The target was a protein adenylyltransferase from Mycobacteriaceae: MPRRSSYVDPTTGILTNLVHARTIADLVSAEHDLVTVRHIQLSEHPVPGDFDLDHLKAIHRHLFGDVYPFAGELRTVDIFKAGSTSQFAPARTLVAAAAHVFVRIQEDDYLCGLDRDEFVVRLSRHFTAINRLHPFREGNGRTQRLFLQYLAEHAGYQLDWSRINRADLLATCRDRTLQARCLLDAVTLPQQGLAGPGAPEQH

The starting design was an 84-residue minibinder: GVIDAARRVVAALGLSDRDLEELIALIRREQAKGDPVRLARAATAWFAQFEGVRVIVSPIPKDPDFEEGDLPFTFVFEVEYLNQ

Here is the predicted structure of the unmutated complex.
Amino acid sequence: MPRRSSYVDPTTGILTNLVHARTIADLVSAEHDLVTVRHIQLSEHPVPGDFDLDHLKAIHRHLFGDVYPFAGELRTVDIFKAGSTSQFAPARTLVAAAAHVFVRIQEDDYLCGLDRDEFVVRLSRHFTAINRLHPFREGNGRTQRLFLQYLAEHAGYQLDWSRINRADLLATCRDRTLQARCLLDAVTLPQQGLAGPGAPEQH
Amino acid sequence: GVIDAARRVVAALGLSDRDLEELIALIRREQAKGDPVRLARAATAWFAQFEGVRVIVSPIPKDPDFEEGDLPFTFVFEVEYLNQ
């Protein structure tokens, strides 16, 4: 019988949840359905924000708010995930580690004014940094992908995760690193011919 | 997998080789309790306790596009520090 933790419901032995799931199979099904709907909505009506930690937290809250009571909250425990070879940021240092990650995005001027090849290099570095933070108890991958989709759109590009080779995507769960070459087919200019990413729409 | 994650937990916590053997044995006993059908439907959290530390292992939904394997969930190790 599982002991109480801040995230595990002691009566069910699975993550505490708002969908009344009592088995892992039911939680998997409900999470998939509800998050898929939210992802579609948030792709069409983006979560507003300034591309900082609060923006990432807001995205998580909107994606997972129907599923988990901890949606939008940083984790308070250290975690290790099966299948990952990299260690995630310790909970006690999350806020400080996140500040360093998001300052680098700010220092890169939110990736604006870059040609596509340089944009892809910078995007891969920021993906890797956020992926290693792993700041939520669950839902990190989907949250960071939507965050980076918004960042790309802000910079004048379109980012389509479905255009990345599946084996390359799976590798990011293993070593937390996304190589720039993996993004080449996924990052495009919008269909209507923007001359290039425009600096004015950043602010 | 789960065994590799256990090694990383033990290394990160500075636990002994004996503690690692204990954690691996516990993982294998929990996996042996269920057949694959039961595991896919009903895996639940369990814990192990070591000097000053409790490790909680829980099933969580996979990100369906990013994680391989036959099960629709994976395991996460949570670390709780006792009396520190």

Effects on binding, like the structures described here, were computed rather than measured.

In the starting model, the binder's second strand paired through backbone hydrogen bonds with target Asp78, Phe80 and Ala82, while its first helix covered target Phe80. Its first strand ran past target Arg137, Leu15 and Ile24, and the acidic loop that followed met target Arg142, Arg145 and Lys81. Each mutation was made in the best binder so far, called the baseline, and judged against it.

## Design 1: Phe75→Tyr

Phe75, in the binder's second strand, shared a backbone hydrogen bond with target Ala82. Adding a hydroxyl to its ring was predicted to strengthen binding, and this design became the baseline. Tyr75 kept the same bond and found no new partner, while binder Tyr81 lost a hydrogen bond to target Asp78. The contacts did not explain the gain.

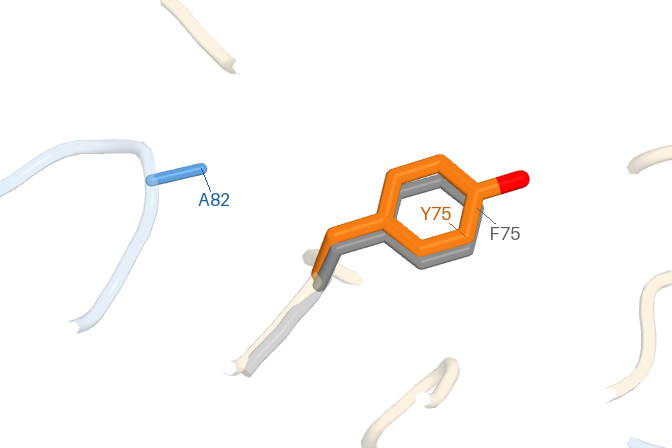
Phe75→Tyr beside target Ala82, with the old side chain in gray, the new one in orange and the target in blue. Only one of the repeated predictions is pictured each time, with dashes for its possible hydrogen bonds; the discussion ignores those that don't recur across predictions.

## Design 2: Val79→Tyr

Farther along that strand, binder Val79 paired with the backbone of target Asp78 and rested against target Phe80. Tyrosine was predicted to stabilize the complex and was carried forward. It preserved both contacts and added packing against target Asp78 and Ile79, suggesting that a longer side chain covered more of the target strand. Binder helix contacts also shifted, with Ala5 reaching target Ala82 and Arg41 bonding to the backbone of target Pro10 and Thr11.

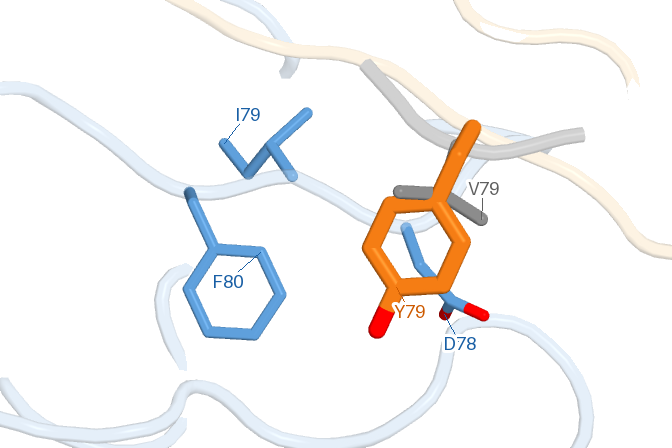
Val79→Tyr with target Asp78, Ile79 and Phe80.

## Design 3: Glu78→Lys

Binder Glu78, also in the second strand, touched target Val77 and formed a salt bridge with target Arg137. The lysine variant was expected to be a far weaker binder and was discarded. Lys78 gained a hydrogen bond to the backbone of target Ser6 and some packing, but placed a positive charge near Arg137. Exchanging attraction for repulsion probably outweighed the added contacts.

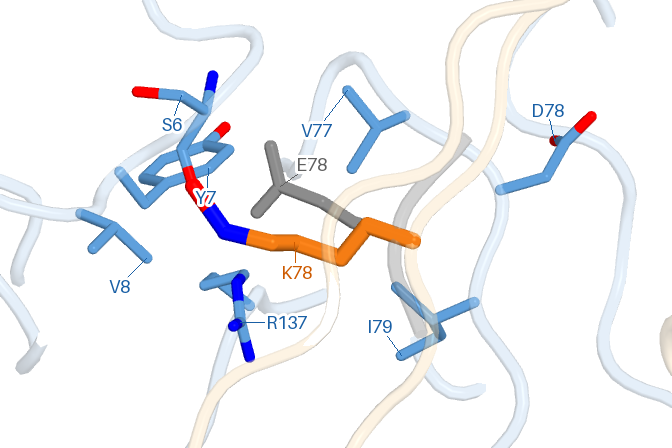
Glu78→Lys among target residues including Ser6, Val77, Ile79 and Arg137.

## Design 4: Tyr79→Arg

The baseline's Tyr79 lay across target Asp78, Ile79 and Phe80. Replacing it with arginine was predicted to strengthen binding, giving a new baseline. Arg79 gave up Ile79 but retained the backbone pairing and the other packing, and it formed a salt bridge with Asp78. Arginine plausibly suited this surface because its long aliphatic stem could pack while its charged tip met the carboxylate.

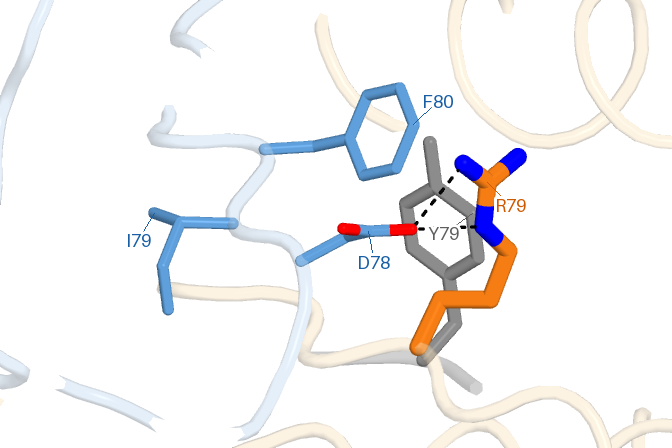
Tyr79→Arg alongside target Asp78, Ile79 and Phe80.

## Design 5: Ser58→Tyr

In the binder's first strand, Ser58 contacted target Val8 and hydrogen-bonded to target Arg137. The mutation was predicted to destabilize the complex severely, so serine stayed. Tyr58 kept both interactions and reached target Leu15, but binder Ile56 left target Val8, and binder Asp63 lost its salt bridge to target Arg142. The bulky ring may have fitted only by displacing other parts of the interface.

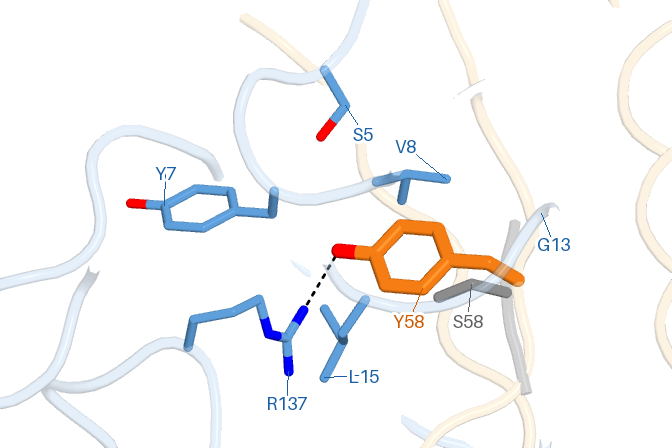
Ser58→Tyr with nearby target residues, including Val8, Leu15 and Arg137.

## Design 6: Arg54→Val

Arg54, earlier in the binder's first strand, only grazed target Ser5. Predicted binding was essentially unchanged with valine, and the baseline stood. Val54 had no persistent target contact, consistent with a peripheral position where neither side chain contributed much.

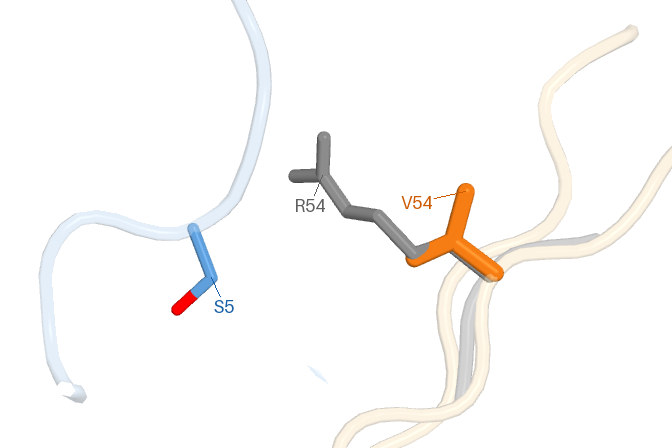
Arg54→Val and target Ser5.

## Design 7: Phe66→Leu

Phe66, in the binder's loop, leaned on target Arg145 and Leu169. The leucine variant was expected to bind about as well and was not adopted. Leu66 kept those partners and added target Leu170 and Cys173, while binder Asp65 gained a salt bridge to Arg145. The patch apparently accepted either hydrophobic side chain, and additional contacts brought no clear advantage.

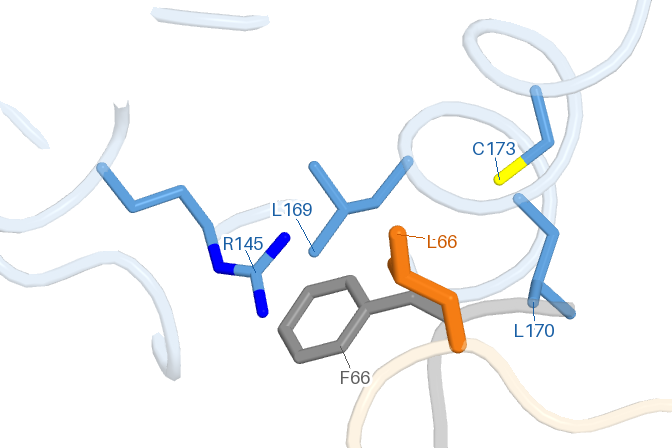
Phe66→Leu with target Arg145, Leu169, Leu170 and Cys173.

## Design 8: Asp65→Glu

The neighboring binder residue, Asp65, used its backbone to hydrogen-bond with target Arg166. Lengthening the side chain had little predicted effect on stability, and aspartate was retained. Glu65 made the same bond, which probably depended little on side-chain length. Nearby, binder Phe66 gained contact with target Trp161, while binder Asp63 lost its salt bridge to target Arg142.

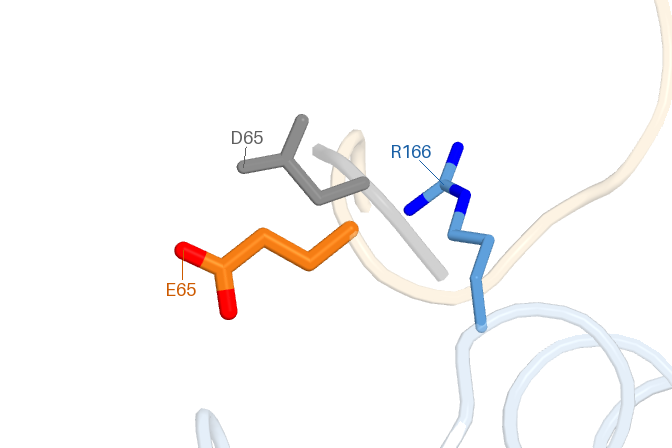
Asp65→Glu beside target Arg166.

## Design 9: Glu68→Trp

Binder Glu68, in the same loop, touched target Leu170 and formed a salt bridge with target Arg174. Tryptophan was predicted neither to strengthen nor to weaken binding appreciably, and it was not kept. Trp68 exchanged both contacts for packing against target Arg166. Either the new packing compensated or the original salt bridge was worth little, as is common for exposed ion pairs.

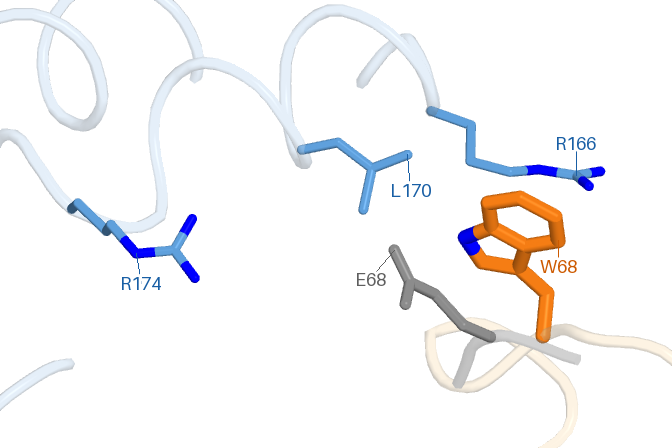
Glu68→Trp with target Arg166, Leu170 and Arg174.

## Design 10: Phe77→Glu

Phe77, in the middle of the binder's second strand, paired with the backbone of target Phe80. Glutamate here was predicted to weaken binding and was rejected. Glu77 maintained the pairing and even packed against Phe80, but binder Arg8 and Val9 lost their contacts with that target residue. A likely explanation was that a charge disturbed the nonpolar surroundings that seated the binder's first helix over the target's ring.

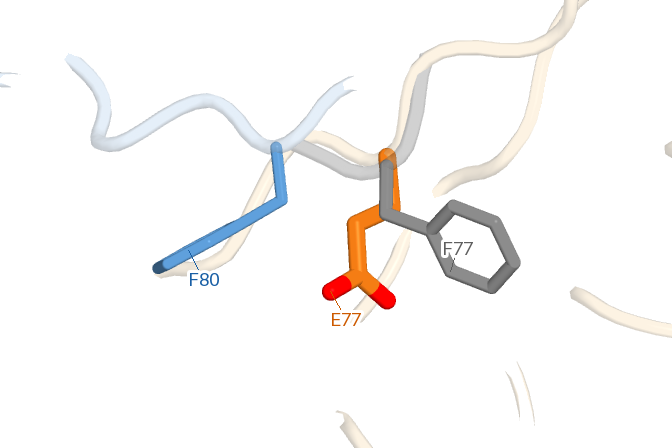
Phe77→Glu next to target Phe80.

## Design 11: Ile56→Val

Ile56, in the binder's first strand, sat against target Val8. Shortening it to valine left the predicted stability about the same, so the baseline remained. Val56 still reached Val8, suggesting that the extra carbon of isoleucine was dispensable.

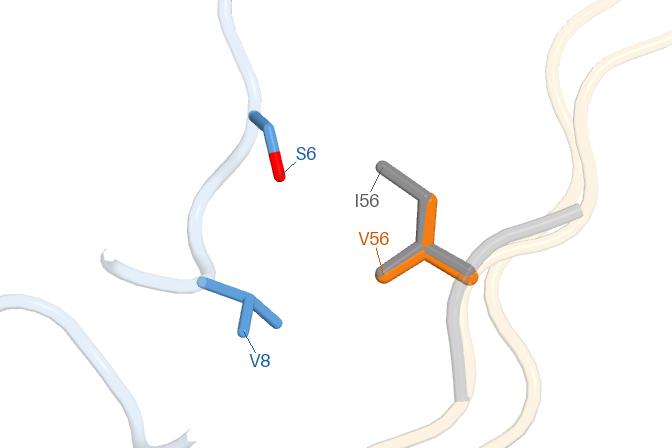
Ile56→Val near target Ser6 and Val8.

## Design 12: Arg41→Gln

From the binder's third helix, Arg41 hydrogen-bonded to the backbone of target Pro10 and Thr11. The glutamine variant was expected to be a comparable binder and was set aside. Gln41 lost those bonds and only brushed target Pro10 and Gly13, so bonding to this target loop seemed to add little.

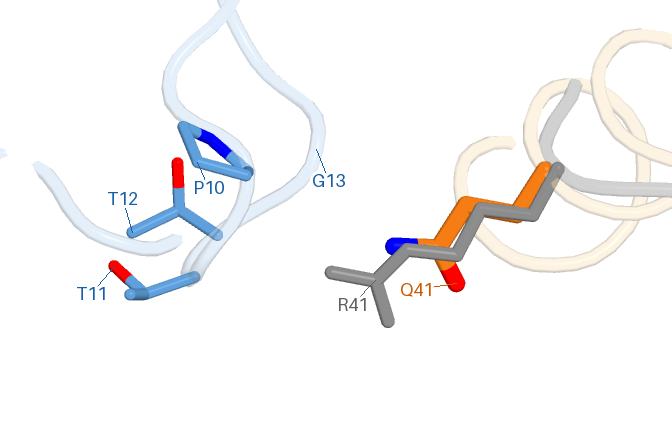
Arg41→Gln with target Pro10, Thr11, Thr12 and Gly13.

## Design 13: Glu80→Val

Near the end of the second strand, binder Glu80 made only marginal contact with target Arg3 and Val77. Valine made no clear difference to predicted binding and was not carried forward. Val80 packed against target Ser5, and binder Tyr81 regained its hydrogen bond to target Asp78, but binder Arg79 lost its salt bridge and packing. The gains and losses may have canceled.

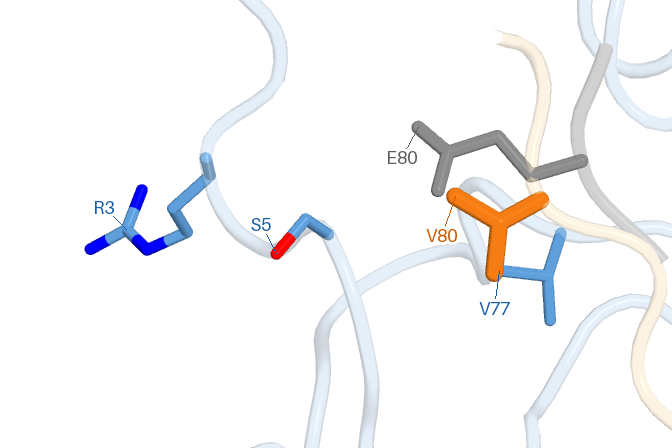
Glu80→Val with target Arg3, Ser5 and Val77.

## Design 14: Asp63→Glu

Asp63, in the binder's loop, formed salt bridges with target Arg142 and Arg145. The complex was predicted to be about equally stable with glutamate, and the baseline was kept. Glu63 preserved both bridges, although binder Pro64 and Pro72 lost packing contacts. The two arginines appeared to accommodate an acidic side chain of either length.

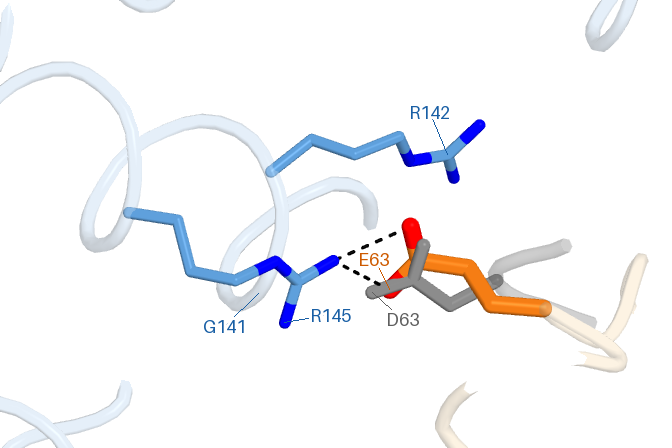
Asp63→Glu beside target Gly141, Arg142 and Arg145.

## Design 15: Ile56→Leu

Binder Ile56, still resting on target Val8, was changed to its isomer leucine. Predicted binding held about level, and isoleucine stayed. Leu56 made no lasting target contact. Together with the valine result, this suggested that the contact between binder position 56 and Val8 mattered little.

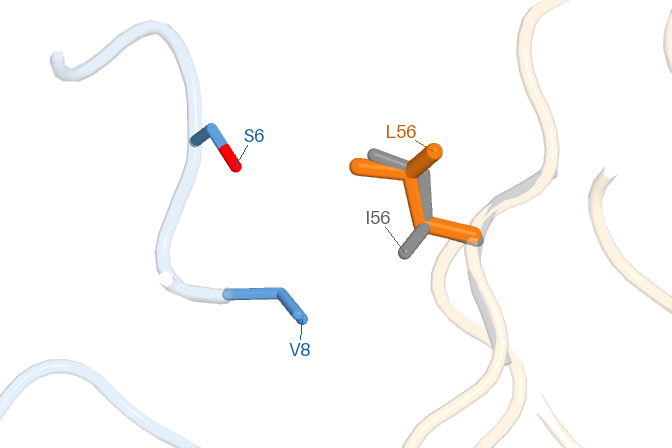
Ile56→Leu near target Ser6 and Val8.

## The final binder

The best overall was design 4, which differed from the start by Phe75→Tyr/Val79→Arg and was expected to be a much stronger binder, with a confidently modeled interface.

Its sequence was: GVIDAARRVVAALGLSDRDLEELIALIRREQAKGDPVRLARAATAWFAQFEGVRVIVSPIPKDPDFEEGDLPFTYVFEREYLNQ

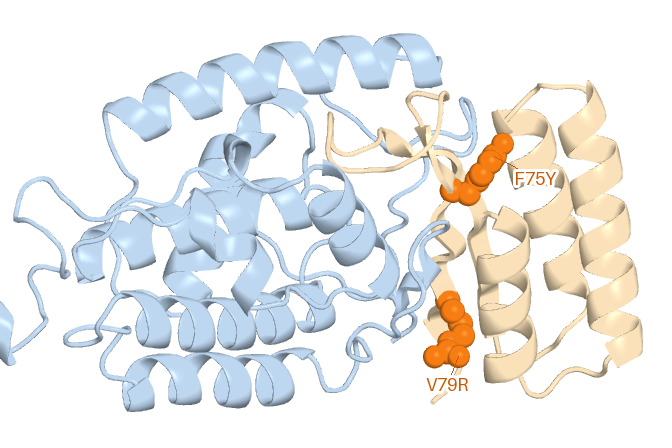
The final complex, with the target in pale blue, the binder in pale orange and the side chains introduced by Phe75→Tyr/Val79→Arg as orange spheres.

The predictions favored a binder whose positions 75, 77 and 79 paired with the backbone of target Ala82, Phe80 and Asp78. Tyrosine was preferred to phenylalanine at 75, for no evident structural reason. Position 77 did better with phenylalanine than with an acid, and 79 favored a long side chain, especially an arginine able to pack and to pair with target Asp78. Facing target Arg137, the preferred binder residues were an acidic Glu78 and a small Ser58.

The modeled interface also rested on the binder's first helix over target Phe80 and on binder Pro59, Pro61 and Phe73 around target Ile24, although these were never varied. In the binder's loop, either acid served at 63 and either phenylalanine or leucine at 66. The mutations tried at binder positions 41, 54, 56, 65, 68 and 80 made little difference. The binder changes to avoid, according to the predictions, were a positive charge at 78, a bulky ring at 58 and, less severely, a negative charge at 77.